The target is a PLAT domain-containing protein from Mariniradius.

Target sequence: MLVLALFSCKRPANEQLQSETEVAKEDTTAFSLDSFTEFPEEVMGCSCYFGLDSAAFAQGQYEFVSDFGETAFVSINGEITKFTRVSREEVDSVTTKSRYENLDFWLSIQLIDGRALDYEVSRMTGKMTLGNKSGKEISVDLFGVCGC

Starting binder sequence: MAKVTADNVELELRYKDGKLYVTVKDLKTGESMTLEVTDEVASKYDPESKIRAFLMYKDGDNGVVMIFRPNERPIQFLFKIEGDKVTLEAKNSR

Modelled complex:
């Protein structure tokens, strides 16, 4: 008597392949924008620091830190993540728009110089949008300072 | 009165008669500056000081002092006012 009850695994294999494909897609769509309190070591001299609002800033809680130039930092999935500036536009005498990018994400930053406090020290407000290549976006308001 | 040191800078905060006094001292040179704070924000810029600028910002009873120096990491101090006393800590100090 031949044992014909051998395992026919063709159906399970097809479902496993589909499951692996769908898991890979889900991993690229989820991220969080977090607050952080540490100063990145690369930031020296002239720099900018922004929290979500006045209260967060007064408690040293940041969403966006930059070096006044090419480099910016935000926390993504709990990790302080570096970005490089790819463009900057002066919209008017107090408003700038900047775009930063890295391999996986982009940042769009609009800053408004709301009050000069001293020579090369300004209190500023703004908006930040963080996006990935899958089209997911997170937007927040910014409150902070830039100084030298 | 609270006093904390970070990165060769000493910050002293005094809270007296509803007023906040901020003294920043460079421990390498002995230079210092004092500012009476009468508003929720105060700053000072001195191009001839190694402490190029500092900023105080307060929201309610919480506040931050940031110190900007040429070619060095900024220094951040956090403070809190509770009744007649102030507490002060350095952030990112080493």
């Amino acid at each position: 008597m031949l044992v014909l009850a051998l395992f026919s695994c063709k159906r399970p294999a097809n479902e496993q392949l589909q499951s692996e494909t769908e898991v890979a897609k889900e991993d690229t769509t989820a991220f969080s924008l977090d607050s952080f309190t540490e100063f990145p070591e690369e930031v020296m001299g002239c720099s900018c620091y922004f929290g979500l609002d006045s209260a967060a800033f007064a408690q040293g809680q940041y969403e966006f830190v930059s070096d006044f130039g090419e480099t910016a930092f935000v926390s993504i999935n709990g990790e302080i993540t570096k970005f490089t500036r790819v463009s900057r536009e002066e919209v008017d005498s107090v408003t700038t728009k900047s775009r930063y990018e890295n391999l996986d994400f982009w940042l769009s930053i609009q800053l408004i110089d709301g009050r000069a406090l001293d020579y090369e020290v300004s209190r500023m407000t703004g908006k930040m949008t963080l996006g990935n290549k899958s089209g997911k976006e997170i937007s927040v308001d910014l409150f902070g300072v830039c100084g030298c | 009165m609270a006093k904390v040191t970070a990165d060769n800078v000493e910050l002293e905060l005094r809270y007296k008669d509803g007023k906040l006094y901020v003294t920043v001292k460079d421990l390498k040179t002995g230079e210092s500056m004092t500012l009476e704070v009468t508003d929720e924000v105060a700053s000072k810029y001195d191009p001839e000081s190694k402490i190029r600028a500092f900023l105080m910002y307060k929201d309610g009873d919480n506040g931050v002092v940031m110190i900007f120096r040429p070619n060095e990491r900024p220094i951040q101090f956090l403070f809190k006012i509770e009744g007649d006393k102030v507490t002060l800590e350095a952030k990112n100090s080493r």

All structures and binding effects described here are computed and, however plausible, have not been measured.

## Candidate 1

Asp59Asn/Arg73Trp/Leu78Ile decreases predicted affinity relative to the starting design, which remains the current lead. Asn59 keeps the hydrogen bond to target Ser54 but loses the one to the Ala55 backbone. Trp73 trades a bond to the target's Phe39 backbone for packing on Met44, and Ile78 only grazes target Gln59. Lost hydrogen bonds may explain the decline.

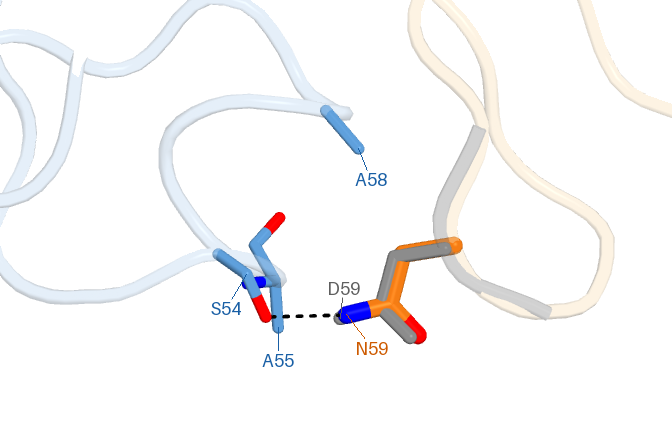
Asp59Asn (old side chain gray, new orange) beside target Ser54, Ala55 and Ala58 (blue). These views use one predicted model apiece and draw its polar contacts as dashes; a bond that most other predictions lack is treated as absent in the text.

## Candidate 2

With Asp59Leu/Gly63Ala/Lys91Glu, predicted affinity decreases sharply. No reliable binding arrangement emerges. Leucine cannot make Asp59's side-chain bonds to target Ser54 and Ala55, Ala63 adds bulk near target Ala58, and Glu91 reverses a charge beside target Thr37. Any of these could contribute.

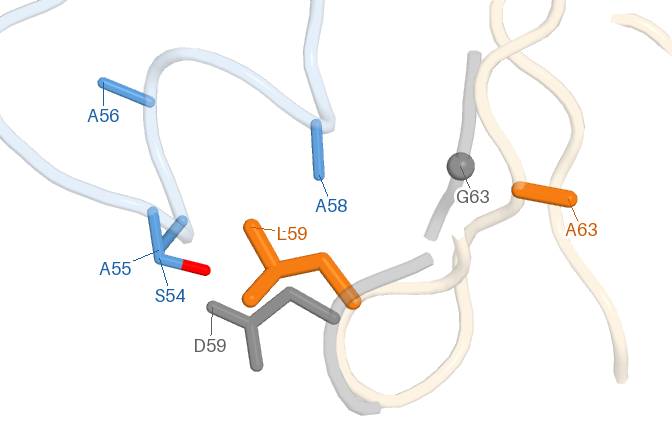
Asp59Leu/Gly63Ala laid onto the lead's pose, near target Ser54, Ala55 and Ala58.

## Candidate 3

Tyr45Val/Arg52Phe/Tyr57Leu leaves predicted affinity about unchanged, so the lead stays. Val45 gives up target Asp118 and Tyr119, and Leu57 gives up Ser54, Phe57, Ala58 and Phe143. New packing may compensate: Phe52 meets target Asp118 and Glu120, and binder Ala42 meets Leu117 and Val121.

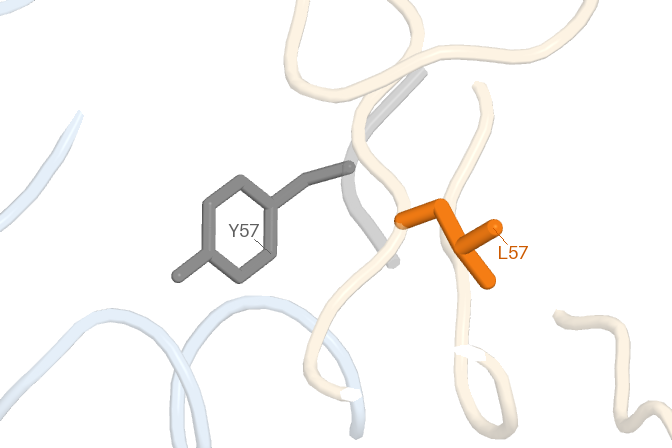
Tyr57Leu, with the old binder laid onto the new pose and no target residue close enough to draw.

## Candidate 4

Pro74Glu/Gln76Val/Asn92Gly brings a large decrease in predicted affinity. The complex cannot be modelled confidently. In the lead, these positions cover target Tyr49, Phe39 and Tyr62. Valine cannot reproduce Gln76's hydrogen bond to Tyr62, and a charge at binder position 74 may be poorly accommodated.

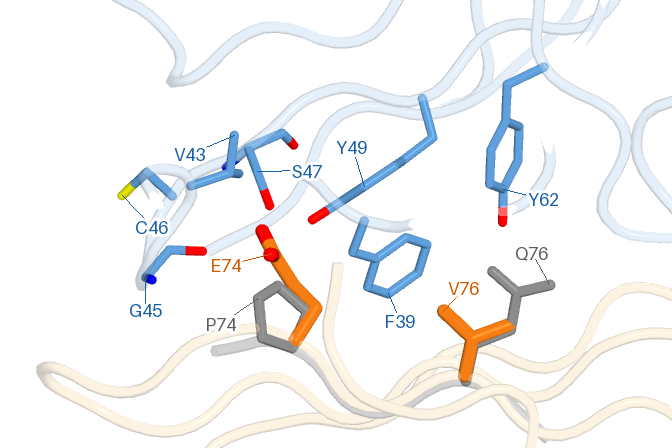
Pro74Glu/Gln76Val laid onto the lead's pose, near target Phe39, Tyr49 and Tyr62.

## Candidate 5

For Met66Pro/Phe68Tyr, predicted affinity decreases steeply. Met66 lies against target Tyr49, Phe57 and Tyr62, whereas proline reaches only Tyr49 and is poorly suited to a strand. Tyr68 keeps the ring's packing and adds hydrogen bonds to target Ser47 and Tyr49, but these do not rescue the pair.

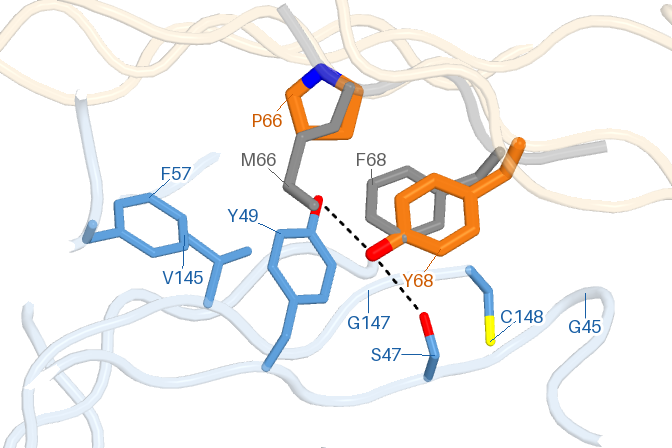
Phe68Tyr/Met66Pro with target Ser47, Tyr49, Phe57 and Cys148.

## Candidate 6

Phe68Tyr/Gln76Thr/Leu78Gln decreases predicted affinity heavily. The binder's placement is too uncertain to assign contacts. Threonine is probably too short to replace Gln76 against target Phe39 and Tyr62, while the other changes add polarity where the lead packs against target Tyr49 and Gln59.

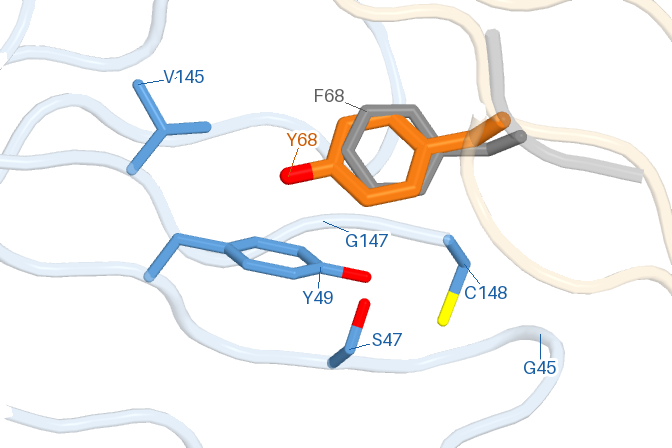
Phe68Tyr near target Ser47, Tyr49, Gly147 and Cys148.

## Candidate 7

Phe68Gln/Leu78Phe also produces a large decrease in predicted affinity. Gln68 hydrogen-bonds to target Gly45 and Ser47 but abandons the packing on Tyr49, Gly147 and Cys148, suggesting that polar bonds are a poor substitute here. Phe78 touches target Gln59 and Gly60. Farther away, binder Ser43 and Tyr45 lose their bonds to target Leu117 and Asp118.

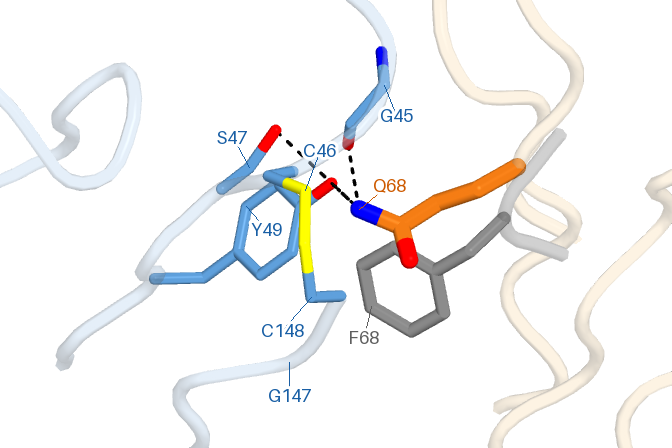
Phe68Gln with target Gly45, Ser47, Tyr49 and Cys148.

## Candidate 8

Under Tyr57Pro/Asp59Glu/Met66Pro, predicted affinity decreases. Glu59 still bonds to target Ser54, though no longer to Ala55. Both prolines sit in strands and barely reach the target, giving up the packing around its Phe57. Binder Ser43 and Tyr45 again lose their bonds, which could reflect a distorted sheet.

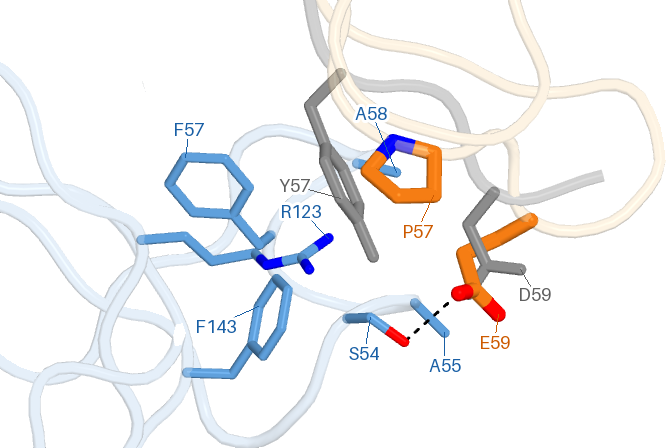
Asp59Glu/Tyr57Pro with target Ser54, Ala55, Phe57 and Phe143.

## Candidate 9

Pro74Arg/Lys91Ala decreases predicted affinity substantially. Arg74 packs against target Phe39 and Tyr49 and bonds to Gly45 and Ser47, while Ala91 lets go of target Thr37. Binder Ser43 and Tyr45 lose their bonds to target Leu117 and Asp118, so the long arginine may fit only by shifting the binder.

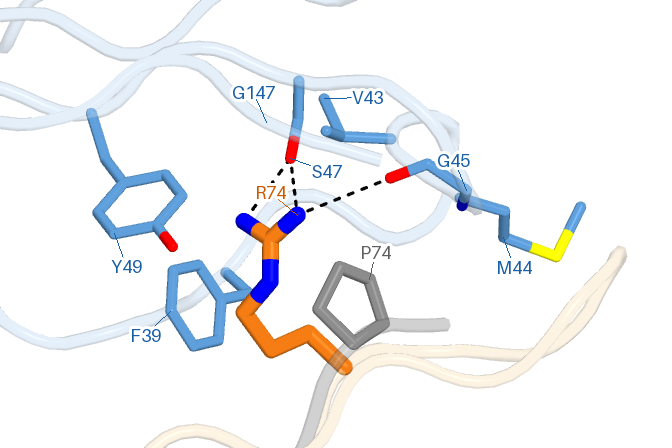
Pro74Arg with target Phe39, Gly45, Ser47 and Tyr49.

## Candidate 10

With Asp39Glu/Met66Leu/Pro74Asn, predicted affinity increases, and this becomes the current lead. Where proline simply rested on target Tyr49, Asn74 hydrogen-bonds to Ser47, Tyr49 and the backbones of Val43 and Gly45, and packs against Phe39 and Met44. Binder Arg69 takes over Glu72's backbone bond to Gly45.

Leu66 retains target Tyr49 and Phe57, and Glu39 makes no stable contact. A compact polar residue satisfying the target's loop is the likeliest explanation, although the changes are not tested separately.

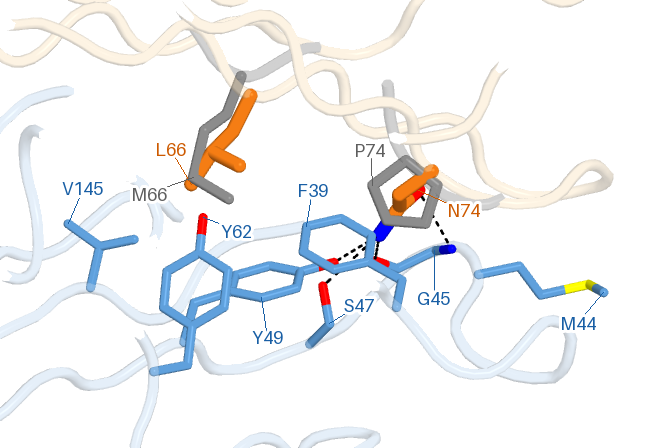
Pro74Asn/Met66Leu with target Met44, Gly45, Ser47 and Tyr49.

## Candidate 11

Val64Leu/Phe68Ile sharply decreases predicted affinity against the new lead. No dependable pose is found. Leucine may crowd target Phe57 and Ala58, where Val64 sits, and branched isoleucine may not match Phe68's flat surface against target Tyr49, Gly147 and Cys148.

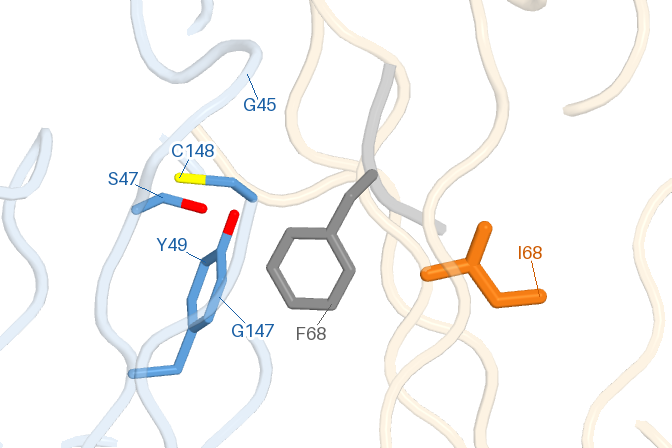
Phe68Ile laid onto the lead's pose, near target Tyr49, Gly147 and Cys148.

## Candidate 12

For Lys58Phe/Asn74Pro, predicted affinity decreases. Position 58 has little target contact with either residue. Pro74 touches only target Phe39 and loses all of asparagine's hydrogen bonds. That loss is the probable cause, despite a new salt bridge from binder Arg52 to target Glu120.

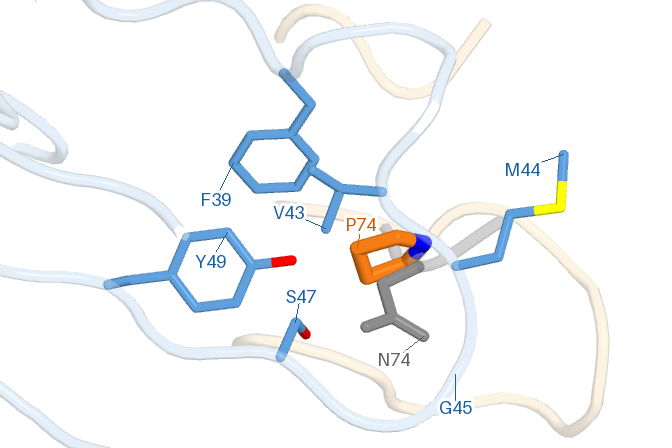
Asn74Pro with target Phe39, Val43, Gly45, Ser47 and Tyr49.

## Candidate 13

Glu40Asp/Phe54Val increases predicted affinity, and both changes join the current lead. Neither the loop residue at 40 nor the strand residue at 54 touches the target consistently, before or after. Their contacts do not explain the gain.

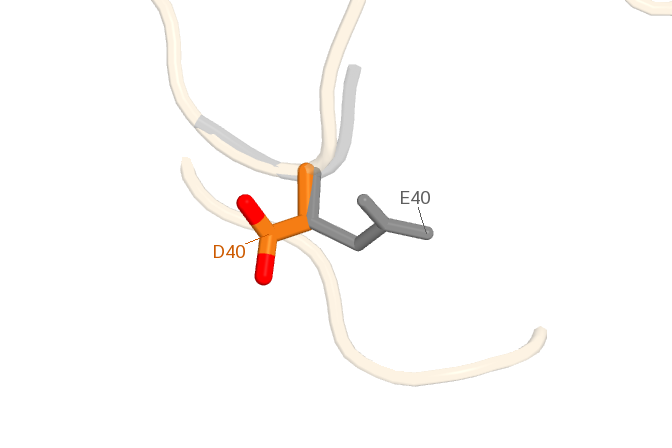
Glu40Asp, with no target residue close enough to draw.

## Candidate 14

After Tyr45Lys/Asn74Pro, predicted affinity is essentially level, and the lead is kept. Pro74 again forfeits the hydrogen bonds around target Gly45. Lys45 gives up tyrosine's bond to target Asp118 but bonds to the Tyr119 backbone and forms a salt bridge with Glu120. A positive charge in this acidic loop may offset the loss at 74.

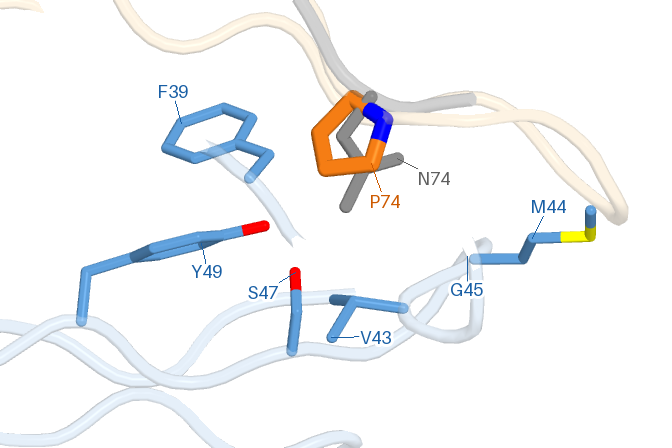
Asn74Pro beside target Val43, Gly45, Ser47 and Tyr49.

## Candidate 15

Lys58Phe/Gln76Met/Leu78Ser leads to a large decrease in predicted affinity. Met76 packs against target Phe39, Tyr49 and Tyr62 but lacks glutamine's bonds to Thr37 and Tyr62. Ser78 loses target Gln59, Phe58 makes no lasting contact, and binder Asp59 releases target Ser54. Hydrophobic packing alone seems insufficient at 76, though the other changes may share the blame.

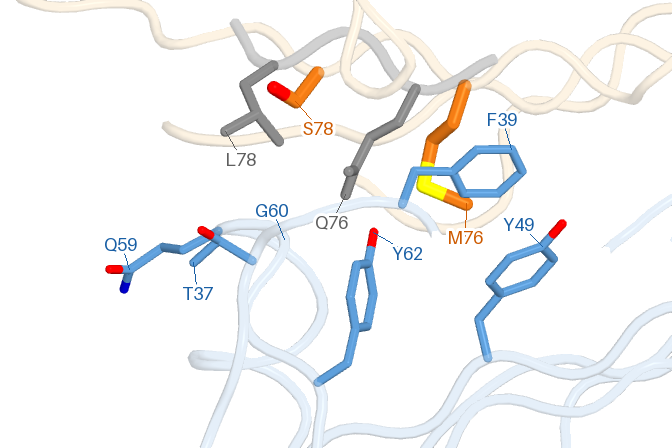
Gln76Met/Leu78Ser with target Thr37, Phe39, Gln59 and Tyr62.

## Candidate 16

With Arg69His/Arg73Val/Asn74Leu, predicted affinity decreases greatly. The modelled placement is unreliable. In the lead, Arg69 bonds to the target's Gly45 backbone and Arg73 rests on target Glu41. Leucine resembles Asn74 in size but cannot make its side-chain hydrogen bonds, which may leave polar target groups unpaired.

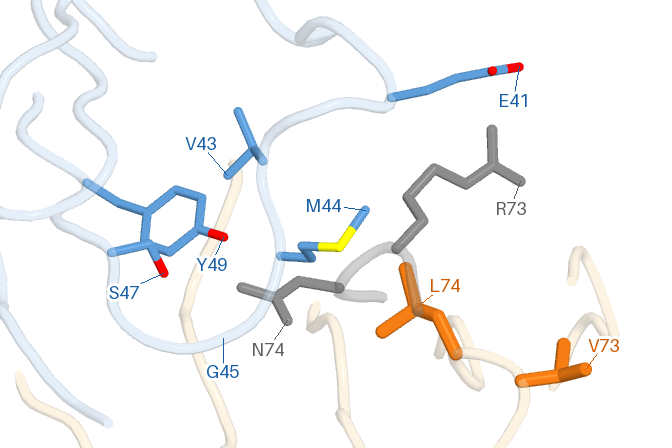
Asn74Leu/Arg73Val laid onto the lead's pose, near target Glu41, Gly45, Ser47 and Tyr49.

## Candidate 17

Asp59Phe/Leu66Trp/Asn74Ile decreases predicted affinity by a wide margin. Phe59 touches target Ser54 and Ala55 without bonding to them, and Ile74 merely rests on target Tyr49. Trp66 reaches target Phe57 and Tyr62, but both it and binder Phe68 lose Tyr49. Lost hydrogen bonds and excess bulk probably both matter.

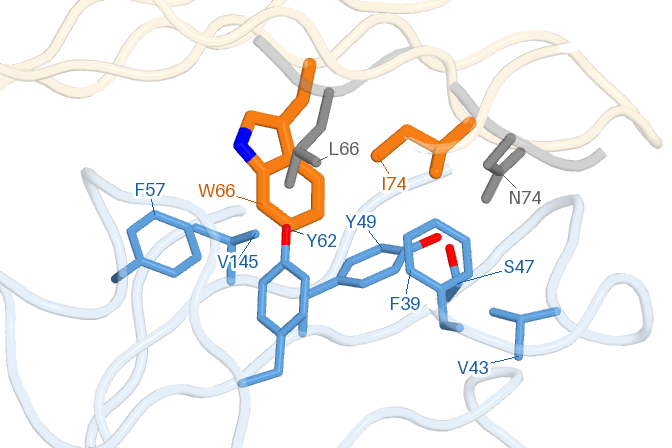
Asn74Ile/Leu66Trp with target Ser47, Tyr49, Phe57 and Tyr62.

## What the predictions favor

The best design is candidate 13, which carries Asp39Glu/Glu40Asp/Phe54Val/Met66Leu/Pro74Asn and has higher predicted affinity than the start. Its interface is confidently modelled and includes a salt bridge from binder Glu39 to target Arg115.

Final binder sequence: MAKVTADNVELELRYKDGKLYVTVKDLKTGESMTLEVTEDVASKYDPESKIRAVLMYKDGDNGVVLIFRPNERNIQFLFKIEGDKVTLEAKNSR

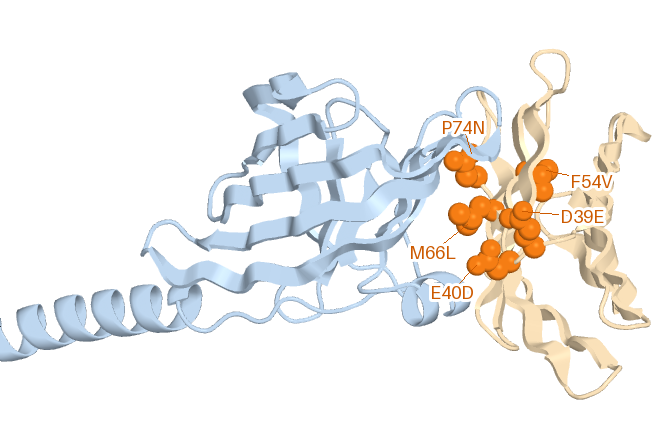
The final complex, with the target pale blue, the binder pale orange and the changed side chains as orange spheres.

Because changes always come in groups, preferences at single positions are inferences. The predictions favor a hydrophobic center on target Tyr49 and Phe57: a small side chain such as Val at binder position 64, Leu or Met at 66, and Phe at 68. Around it they favor polar side chains of the right reach: Asn74 for target Gly45, Ser47 and Tyr49, Gln76 for Thr37 and Tyr62, and Asp59 for Ser54 and Ala55. Binder Leu78, against target Gln59, is also worth keeping.

Binder Ser43 and Tyr45 secure the edge at target Leu117 and Asp118, although positions 45 and 57 tolerate some replacements when new contacts form. The predictions disfavor proline in the contacting strands, excess bulk at 66, replacing Phe68, and hydrophobic side chains at 59, 74 or 76. Added hydrogen bonds do not appear to help when they come at the cost of the central packing or that edge.